# Tuning a nanobody against a LysR-family regulator

The target, from a Pseudomonadota LysR-family transcriptional regulator: MECRHLRCLLAVAEELHFARAAERLHIEQSPLSRAIKELEADLGEQLFVHTSRSTRLTRAGKLFLEHVPRVSARTPASFVPRIWHGSNVTA

The starting nanobody: QVQLVESGGGLVQPGRSLRLSCAASGYDVSDGVLAWYRQAPGKQRELVASITILGTTNYADSVKGRFTISRDNGKNTVYLQMNSLKPEDTAVYYCNVDRDNYWGQGTQVTVSS

Here is the predicted structure of the unmutated complex.
């Protein structure tokens, strides 16, 4: 599991809202959604449940987060989310 | 099935304190983002305070240092401690869980000038 996937996981868990999590990470929502889907595929478990109005953790998501080391909400200075160009943020 | 019941509002003098409570049923407060919003007459509803499932809090600039959001998972309740109240804090205060999905009916806070 890559550090990028962990940062994406924590941002979505914090916000329970993909657009807000993407803003926190300074990336577009589509790459964030893809990173979460990749993590879920690697684990063989869904970590989040999505509706048009709500994002929540699954039971597996809660259990996985209990075992993930908590990293400061700050991104390390060497990681620059600005390598993303401003692309349209489409839901 | 989700019900949110706010309490603790009232009429108080400037400088006094109130503690708002929001008891939830049909929703586990540990599962989502919890917030307090307020709406004064003729104004848009504004975020006052929020707390995430990871415990991160956020506050409107106008209330920082005076208000504190907290939750008690055992009582399935979210709180807003409001200290040093000012007349501009006069509003209906709404409990909100799961972002925009569930709202209480609101409790009036009036700070007399």
């Amino acid at each position: 599991m890559e550090c990028r996937h962990l940062r994406c996981l924590l941002a979505v868990a914090e916000e329970l809202h993909f657009a807000r999590a993407a803003e926190r990470l300074h990336i577009e929502q589509s790459p964030l959604s893809r990173a979460i889907k990749e993590l879920e595929a690697d684990l063989g478990e869904q970590l989040f449940v999505h509706t048009s109005r709500s994002t929540r953790l699954t039971r597996a998501g809660k259990l996985f987060l209990e075992h993930v080391p908590r990293v400061s909400a700050r991104t390390p200075a060497s990681f620059v989310p600005r390598i993303w160009h401003g692309s349209n943020v489409t839901a | 099935q989700v019900q949110l019941v706010e309490s603790g509002g009232g009429l108080v003098q400037p400088g006094r304190s109130l503690r708002l409570s929001c008891a939830a049923s049909g929703y586990d407060v540990s599962d989502g983002v919890l917030a307090w919003y307020r709406q004064a007459p003729g104004k848009q509803r504004e975020l006052v305070a929020s707390i995430t499932i990871l415990g991160t809090t956020n506050y409107a600039d106008s209330v920082k240092g005076r208000f504190t959001i907290s939750r008690d998972n055992g009582k399935n309740t979210v709180y807003l401690q409001m200290n040093s109240l000012k007349p501009e804090d006069t509003a209906v205060y709404y409990c909100n869980v799961d972002r925009d999905n569930y709202w209480g009916q609101g409790t009036q806070v009036t700070v007399s000038s």

The target site combines helical residues, including E14, E15, R20 and K62, a strand carrying R56 and L57, and loops carrying L16, R53 and S54. All structures and binding effects here are computed, not measured. Numbering is sequential, not an antibody scheme. Mutations are always in the binder, and each variant is compared with the template, the best design so far.

## D31H + D98K

Binder D31 forms a salt bridge with target K62, and binder D98 hydrogen-bonds to target S54. How does D31H + D98K affect complex formation?

It is predicted to be strongly disfavoured, with no reliable pose. Losing two acids and adding a lysine probably suits this basic patch poorly.

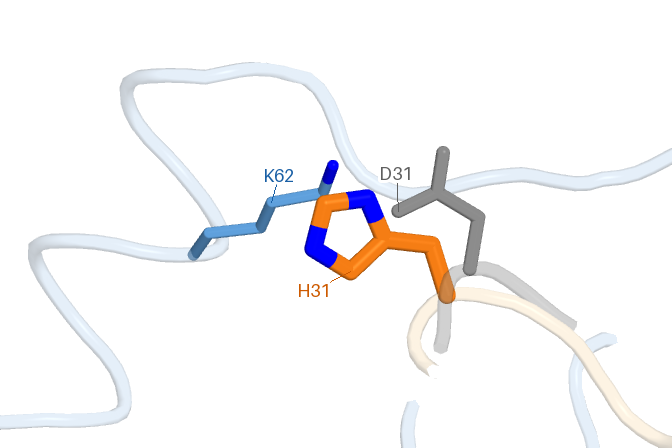
D31H near target K62, overlaid on the template's pose, with the old side chain gray, the new orange and target residues blue. The close-ups each come from a single predicted structure, whose polar contacts are dashed; the text goes by what most predictions agree on, which may be fewer bonds.

## L54G + N101S

Binder L54 rests against target E14, while binder N101 touches target R53 and hydrogen-bonds to its backbone. Could L54G + N101S boost binding?

No, predicted binding falls sharply, and no convincing complex emerges. Both side chains shrink, so either may lose its reach.

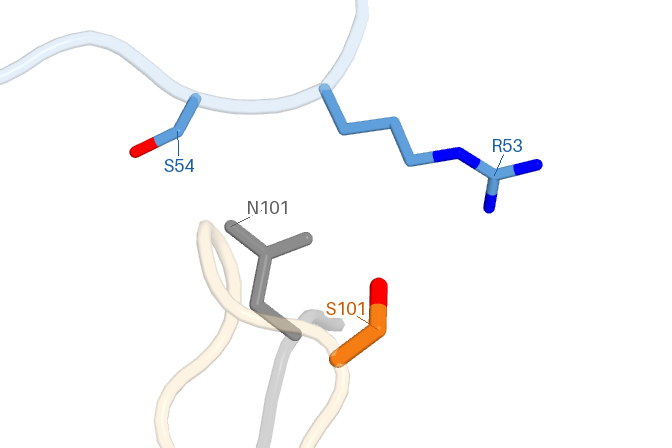
N101S overlaid on the template's pose, beside target R53 and S54.

## V33I + I53V

Consider V33I + I53V, where binder V33 contacts target L16 and binder I53 contacts target L57. Does it raise, lower or preserve binding?

It raises predicted binding and becomes the template. I33 reaches target E15 as well as L16, and V53 retains L57. Binder D28 and S30 now engage target K62, and binder D31 pairs with target R56. Adding one carbon and removing another may seat the loops better.

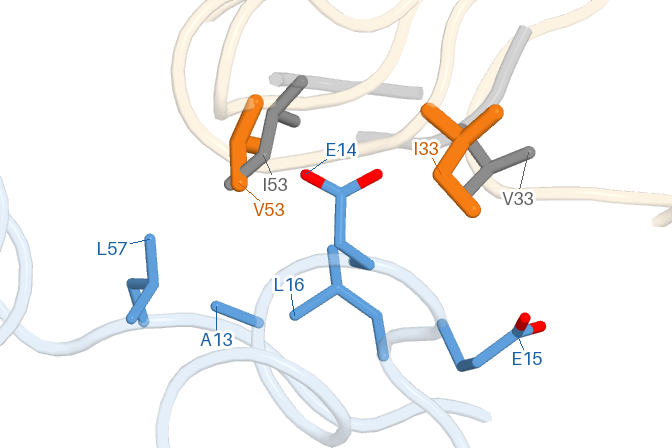
V33I and I53V with target A13, E14, E15, L16 and L57.

## T52S + D100E

Binder T52 hydrogen-bonds to target E14, and binder D100 has no lasting contact. What does T52S + D100E do to the complex?

Predicted binding barely changes, so the template stays. S52 keeps the hydroxyl and its bond, and E100 finds no partner. Target R56 trades binder D31 for D98, perhaps an even exchange.

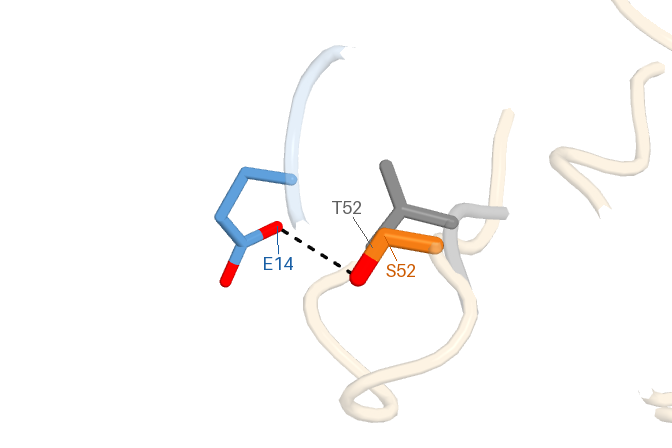
T52S beside target E14.

## G32A + N101Y

Binder G32 grazes target L16, and binder N101 hydrogen-bonds to the backbone of target R53. Could G32A + N101Y strengthen binding?

No, the predicted loss is large, leaving no dependable pose. The loop may need glycine's flexibility, or tyrosine may be too bulky.

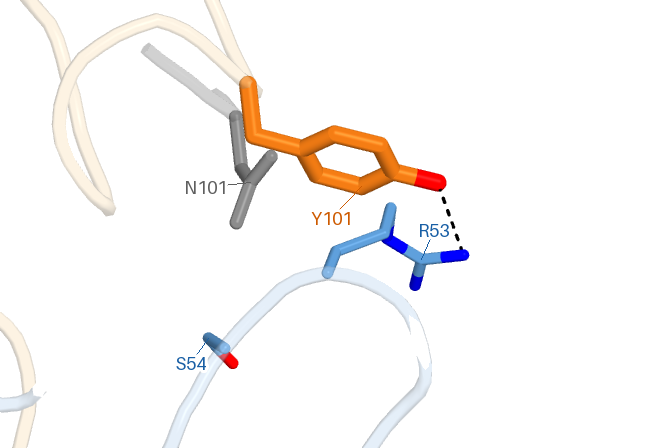
N101Y with target R53 and S54.

## L54W + R99K

Binder L54 now nestles against target A13, E14 and L65. Binder R99 binds target E15 through both charge and backbone, near the like-charged target R20. Does L54W + R99K raise, lower or preserve binding?

It greatly lowers predicted binding, and no credible pose remains. Tryptophan may overfill leucine's niche, while lysine keeps arginine's charge but offers fewer hydrogen bonds.

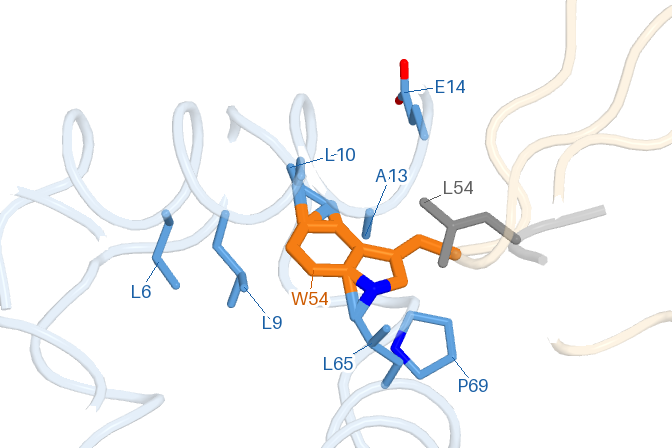
L54W among target L6, L9, L10, A13, E14, L65 and P69.

## T52K + V53M

Binder T52 bonds to target E14, and binder V53 leans on target L57. How does the complex respond to T52K + V53M?

Its formation is predicted to be heavily disfavoured, with no settled pose. Lysine could in principle pair with E14, but two long side chains may not fit where short ones sit.

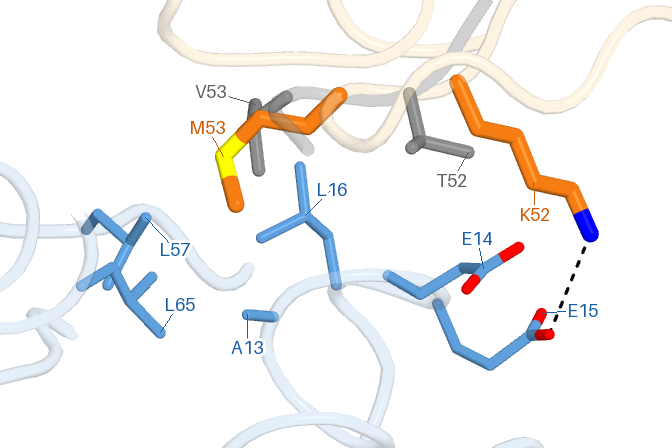
T52K and V53M with target A13, E14, E15, L16, L57 and L65.

## G32A + R99Y

Binder G32 lies at the edge of target L16, and binder R99 holds target E15. Could G32A + R99Y improve affinity?

No, predicted affinity drops steeply, without a trustworthy pose. Tyrosine cannot form the salt bridge, and a second collapse involving G32A casts suspicion on that mutation too.

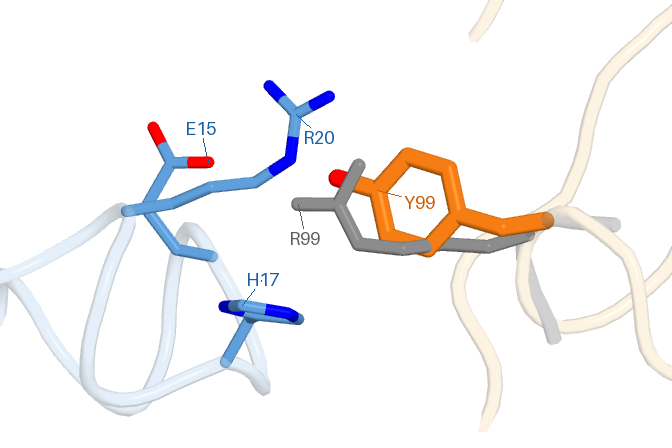
R99Y overlaid on the template's pose, near target E15, H17 and R20.

## D31G + D98R

Consider D31G + D98R, where binder D31 pairs with target R56 and K62, and binder D98 bonds to target S54. Which way does binding move?

Far downward, in the prediction, with no clear pose. Glycine gives up both salt bridges, and arginine at 98 may be repelled by the target's arginines.

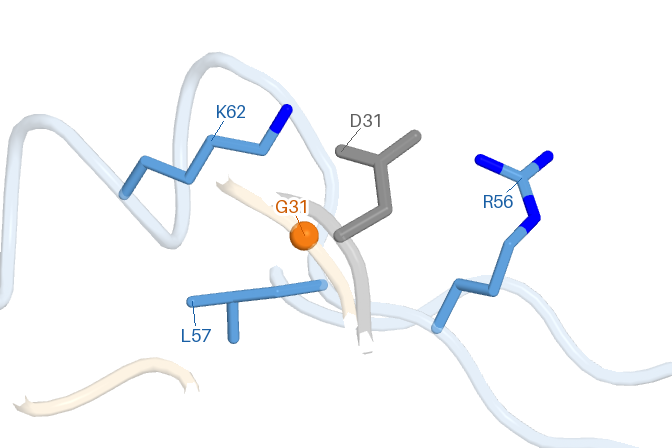
D31G with target R56, L57 and K62.

## D31Y + T52S

Binder D31 bridges target R56 and K62, and binder T52 bonds to target E14. What follows from D31Y + T52S?

Complex formation is predicted to be favoured, making this the template. Y31 lies against target L57, R59 and K62, and S52 keeps its bond. Binder D28 and S30 release target K62, and binder D98 leaves target S54.

A ring covering leucine and the hydrocarbon stems of basic residues may outweigh exposed salt bridges. The earlier neutral variant containing T52S points toward tyrosine, without isolating it.

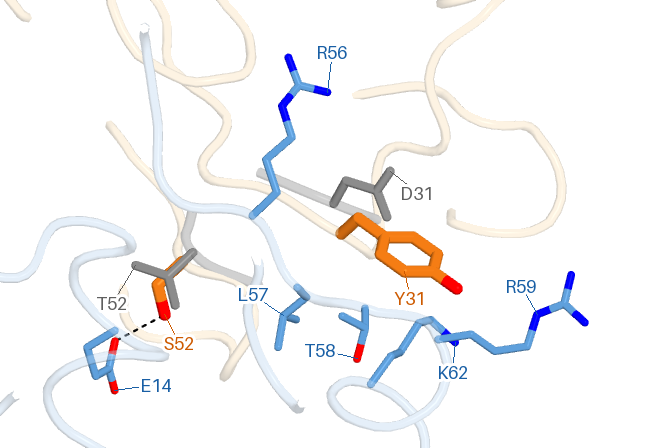
D31Y and T52S with target E14, R56, L57, T58, R59 and K62.

## D98S + R99Y

Binder D98 now pairs with target R56, and binder R99 with target E15. Could D98S + R99Y tighten binding?

No, it is predicted to weaken it. The pose shifts, S98 has no stable partner, and Y99 rests on target L16. That contact apparently cannot repay two lost salt bridges.

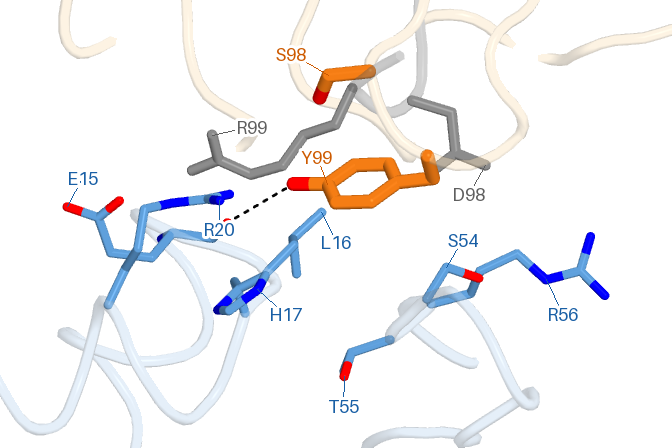
D98S and R99Y with target E15, L16, H17, R20, S54, T55 and R56.

## S52N + D98K

Binder S52 bonds to target E14, and binder D98 pairs with target R56. Does S52N + D98K raise, lower or preserve binding?

It lowers predicted binding drastically, leaving no reliable pose. Asparagine may crowd E14, and every variant with a positive residue at 98 has collapsed, consistent with repulsion by R56.

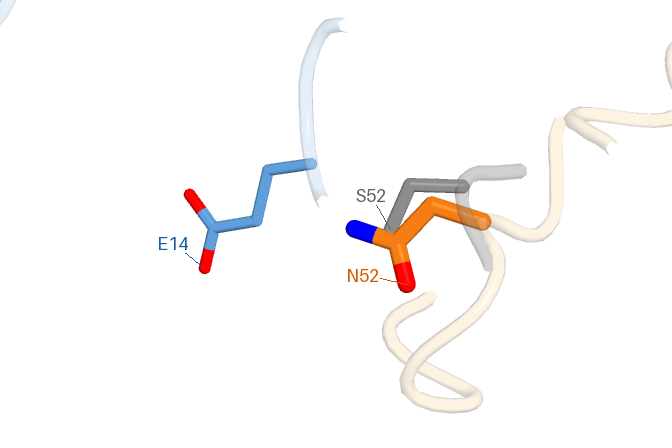
S52N beside target E14.

## Y31D + L34N

Binder Y31 covers target L57, R59 and K62, while binder L34 makes no steady contact. What happens to the complex with Y31D + L34N?

It is predicted to be disfavoured. Binder D31 and D28 pair with target K62, binder Y27 meets target R56, and binder V53 meets target A13. These gains may not replace the ring, although N34, still without contact, could also unsettle the fold.

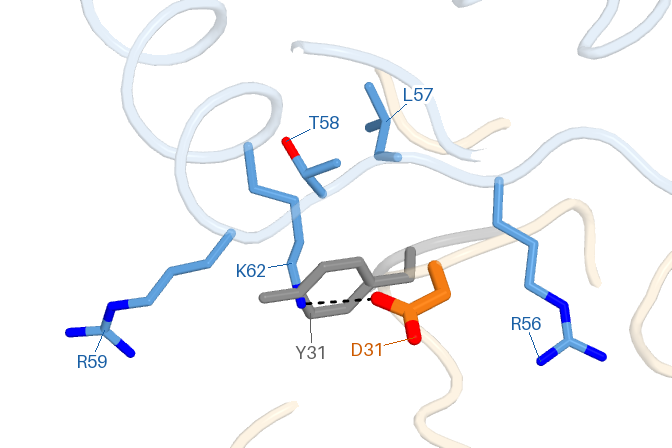
Y31D with target R56, L57, T58, R59 and K62.

## R99Y + N101D

Binder R99 grips target E15, while binder N101 now only brushes target R53 and S54. Could R99Y + N101D enhance binding?

No, predicted binding declines. Y99 merely skims target R20, and D101 finds no partner. Losing the hold on E15 probably costs more than is gained by easing repulsion from R20.

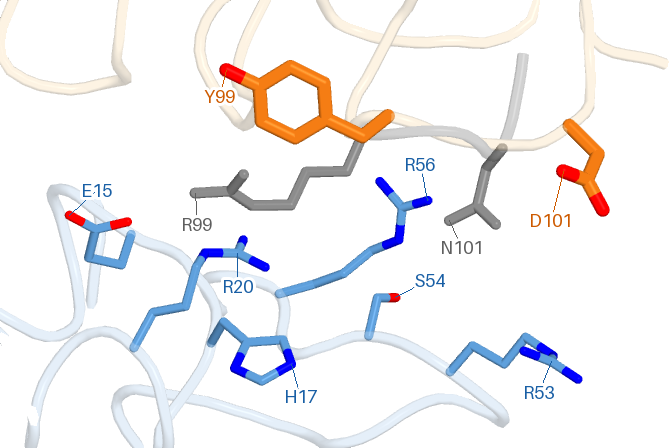
R99Y and N101D with target E15, H17, R20, R53, S54 and R56.

## I33Y + S52G

Consider I33Y + S52G, where binder I33 contacts target E15 and L16, and binder S52 bonds to target E14. Does binding rise, fall or hold?

It is predicted to fall. Y33 keeps only L16, and G52 has no hydroxyl for E14. Binder Y31 trades target R59 for a bond to E66, and binder L54 loses target A13. New contacts from binder Y27 and D28 apparently cannot compensate.

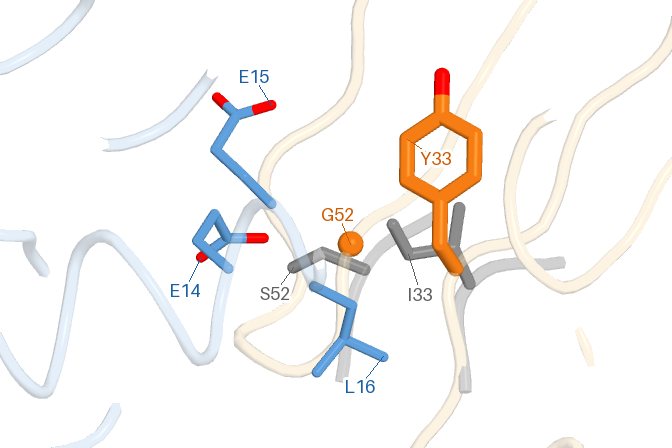
I33Y and S52G with target E14, E15 and L16.

## L34M + G55A

Neither binder L34 nor G55 touches the target consistently. How does L34M + G55A affect complex formation?

It is predicted to be favoured, and this variant becomes the template. Neither new residue makes steady contact, but binder D100 gains a salt bridge with target R56. Direct contacts do not explain the gain; the mutations may subtly reposition the loops.

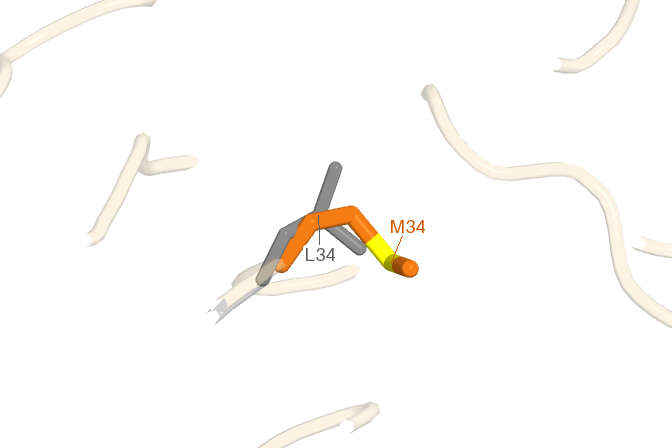
L34M, with no target residue close enough to draw.

## Y31D + L54Y

Binder Y31 lies on target L57, R59 and K62, and binder L54 on target A13, E14 and L65. Could Y31D + L54Y boost binding?

No, predicted binding plunges, and no convincing pose survives. An earlier variant with Y31D suffered less, suggesting that a ring fits poorly at 54.

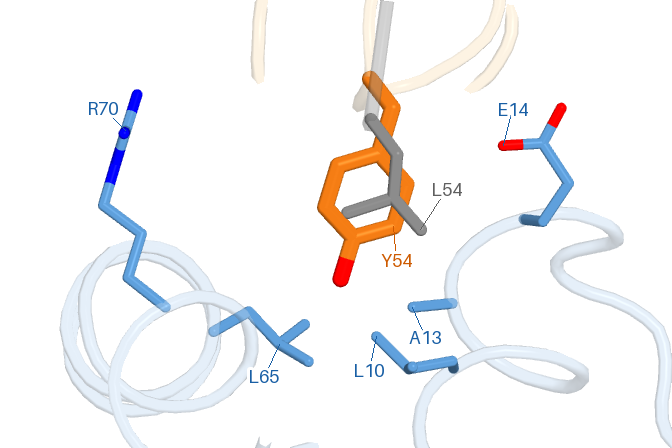
L54Y among target L10, A13, E14, L65 and R70.

## What this target wants

The best design carries D31Y + V33I + L34M + T52S + I53V + G55A. It is predicted to bind far better than the start, with moderate confidence in its interface.

Its sequence: QVQLVESGGGLVQPGRSLRLSCAASGYDVSYGIMAWYRQAPGKQRELVASISVLATTNYADSVKGRFTISRDNGKNTVYLQMNSLKPEDTAVYYCNVDRDNYWGQGTQVTVSS

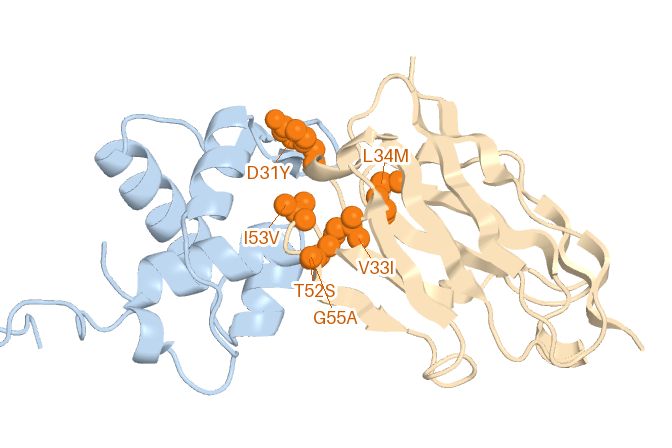
The final complex, with the target pale blue, the binder pale orange and side chains that differ from the start as orange spheres.

Because mutations came in pairs, individual preferences remain inferences. In CDR1, the predictions favour tyrosine at 31 over target L57, R59 and K62, and isoleucine at 33 against target E15 and L16. In CDR2, they favour small hydroxyl residues at 52 and 56 for target E14, valine at 53 on target L57, and leucine at 54 against target A13, E14 and L65. Methionine at 34 and alanine at 55 appear to help indirectly.

In CDR3, they favour arginine at 99 for target E15 and acidic residues facing target R56, which binder D100 and Y102 engage in the final model. They argue against positive charge at 98, larger residues at 52, glycine or aromatic rings at 54, and replacing binder G32 or R99.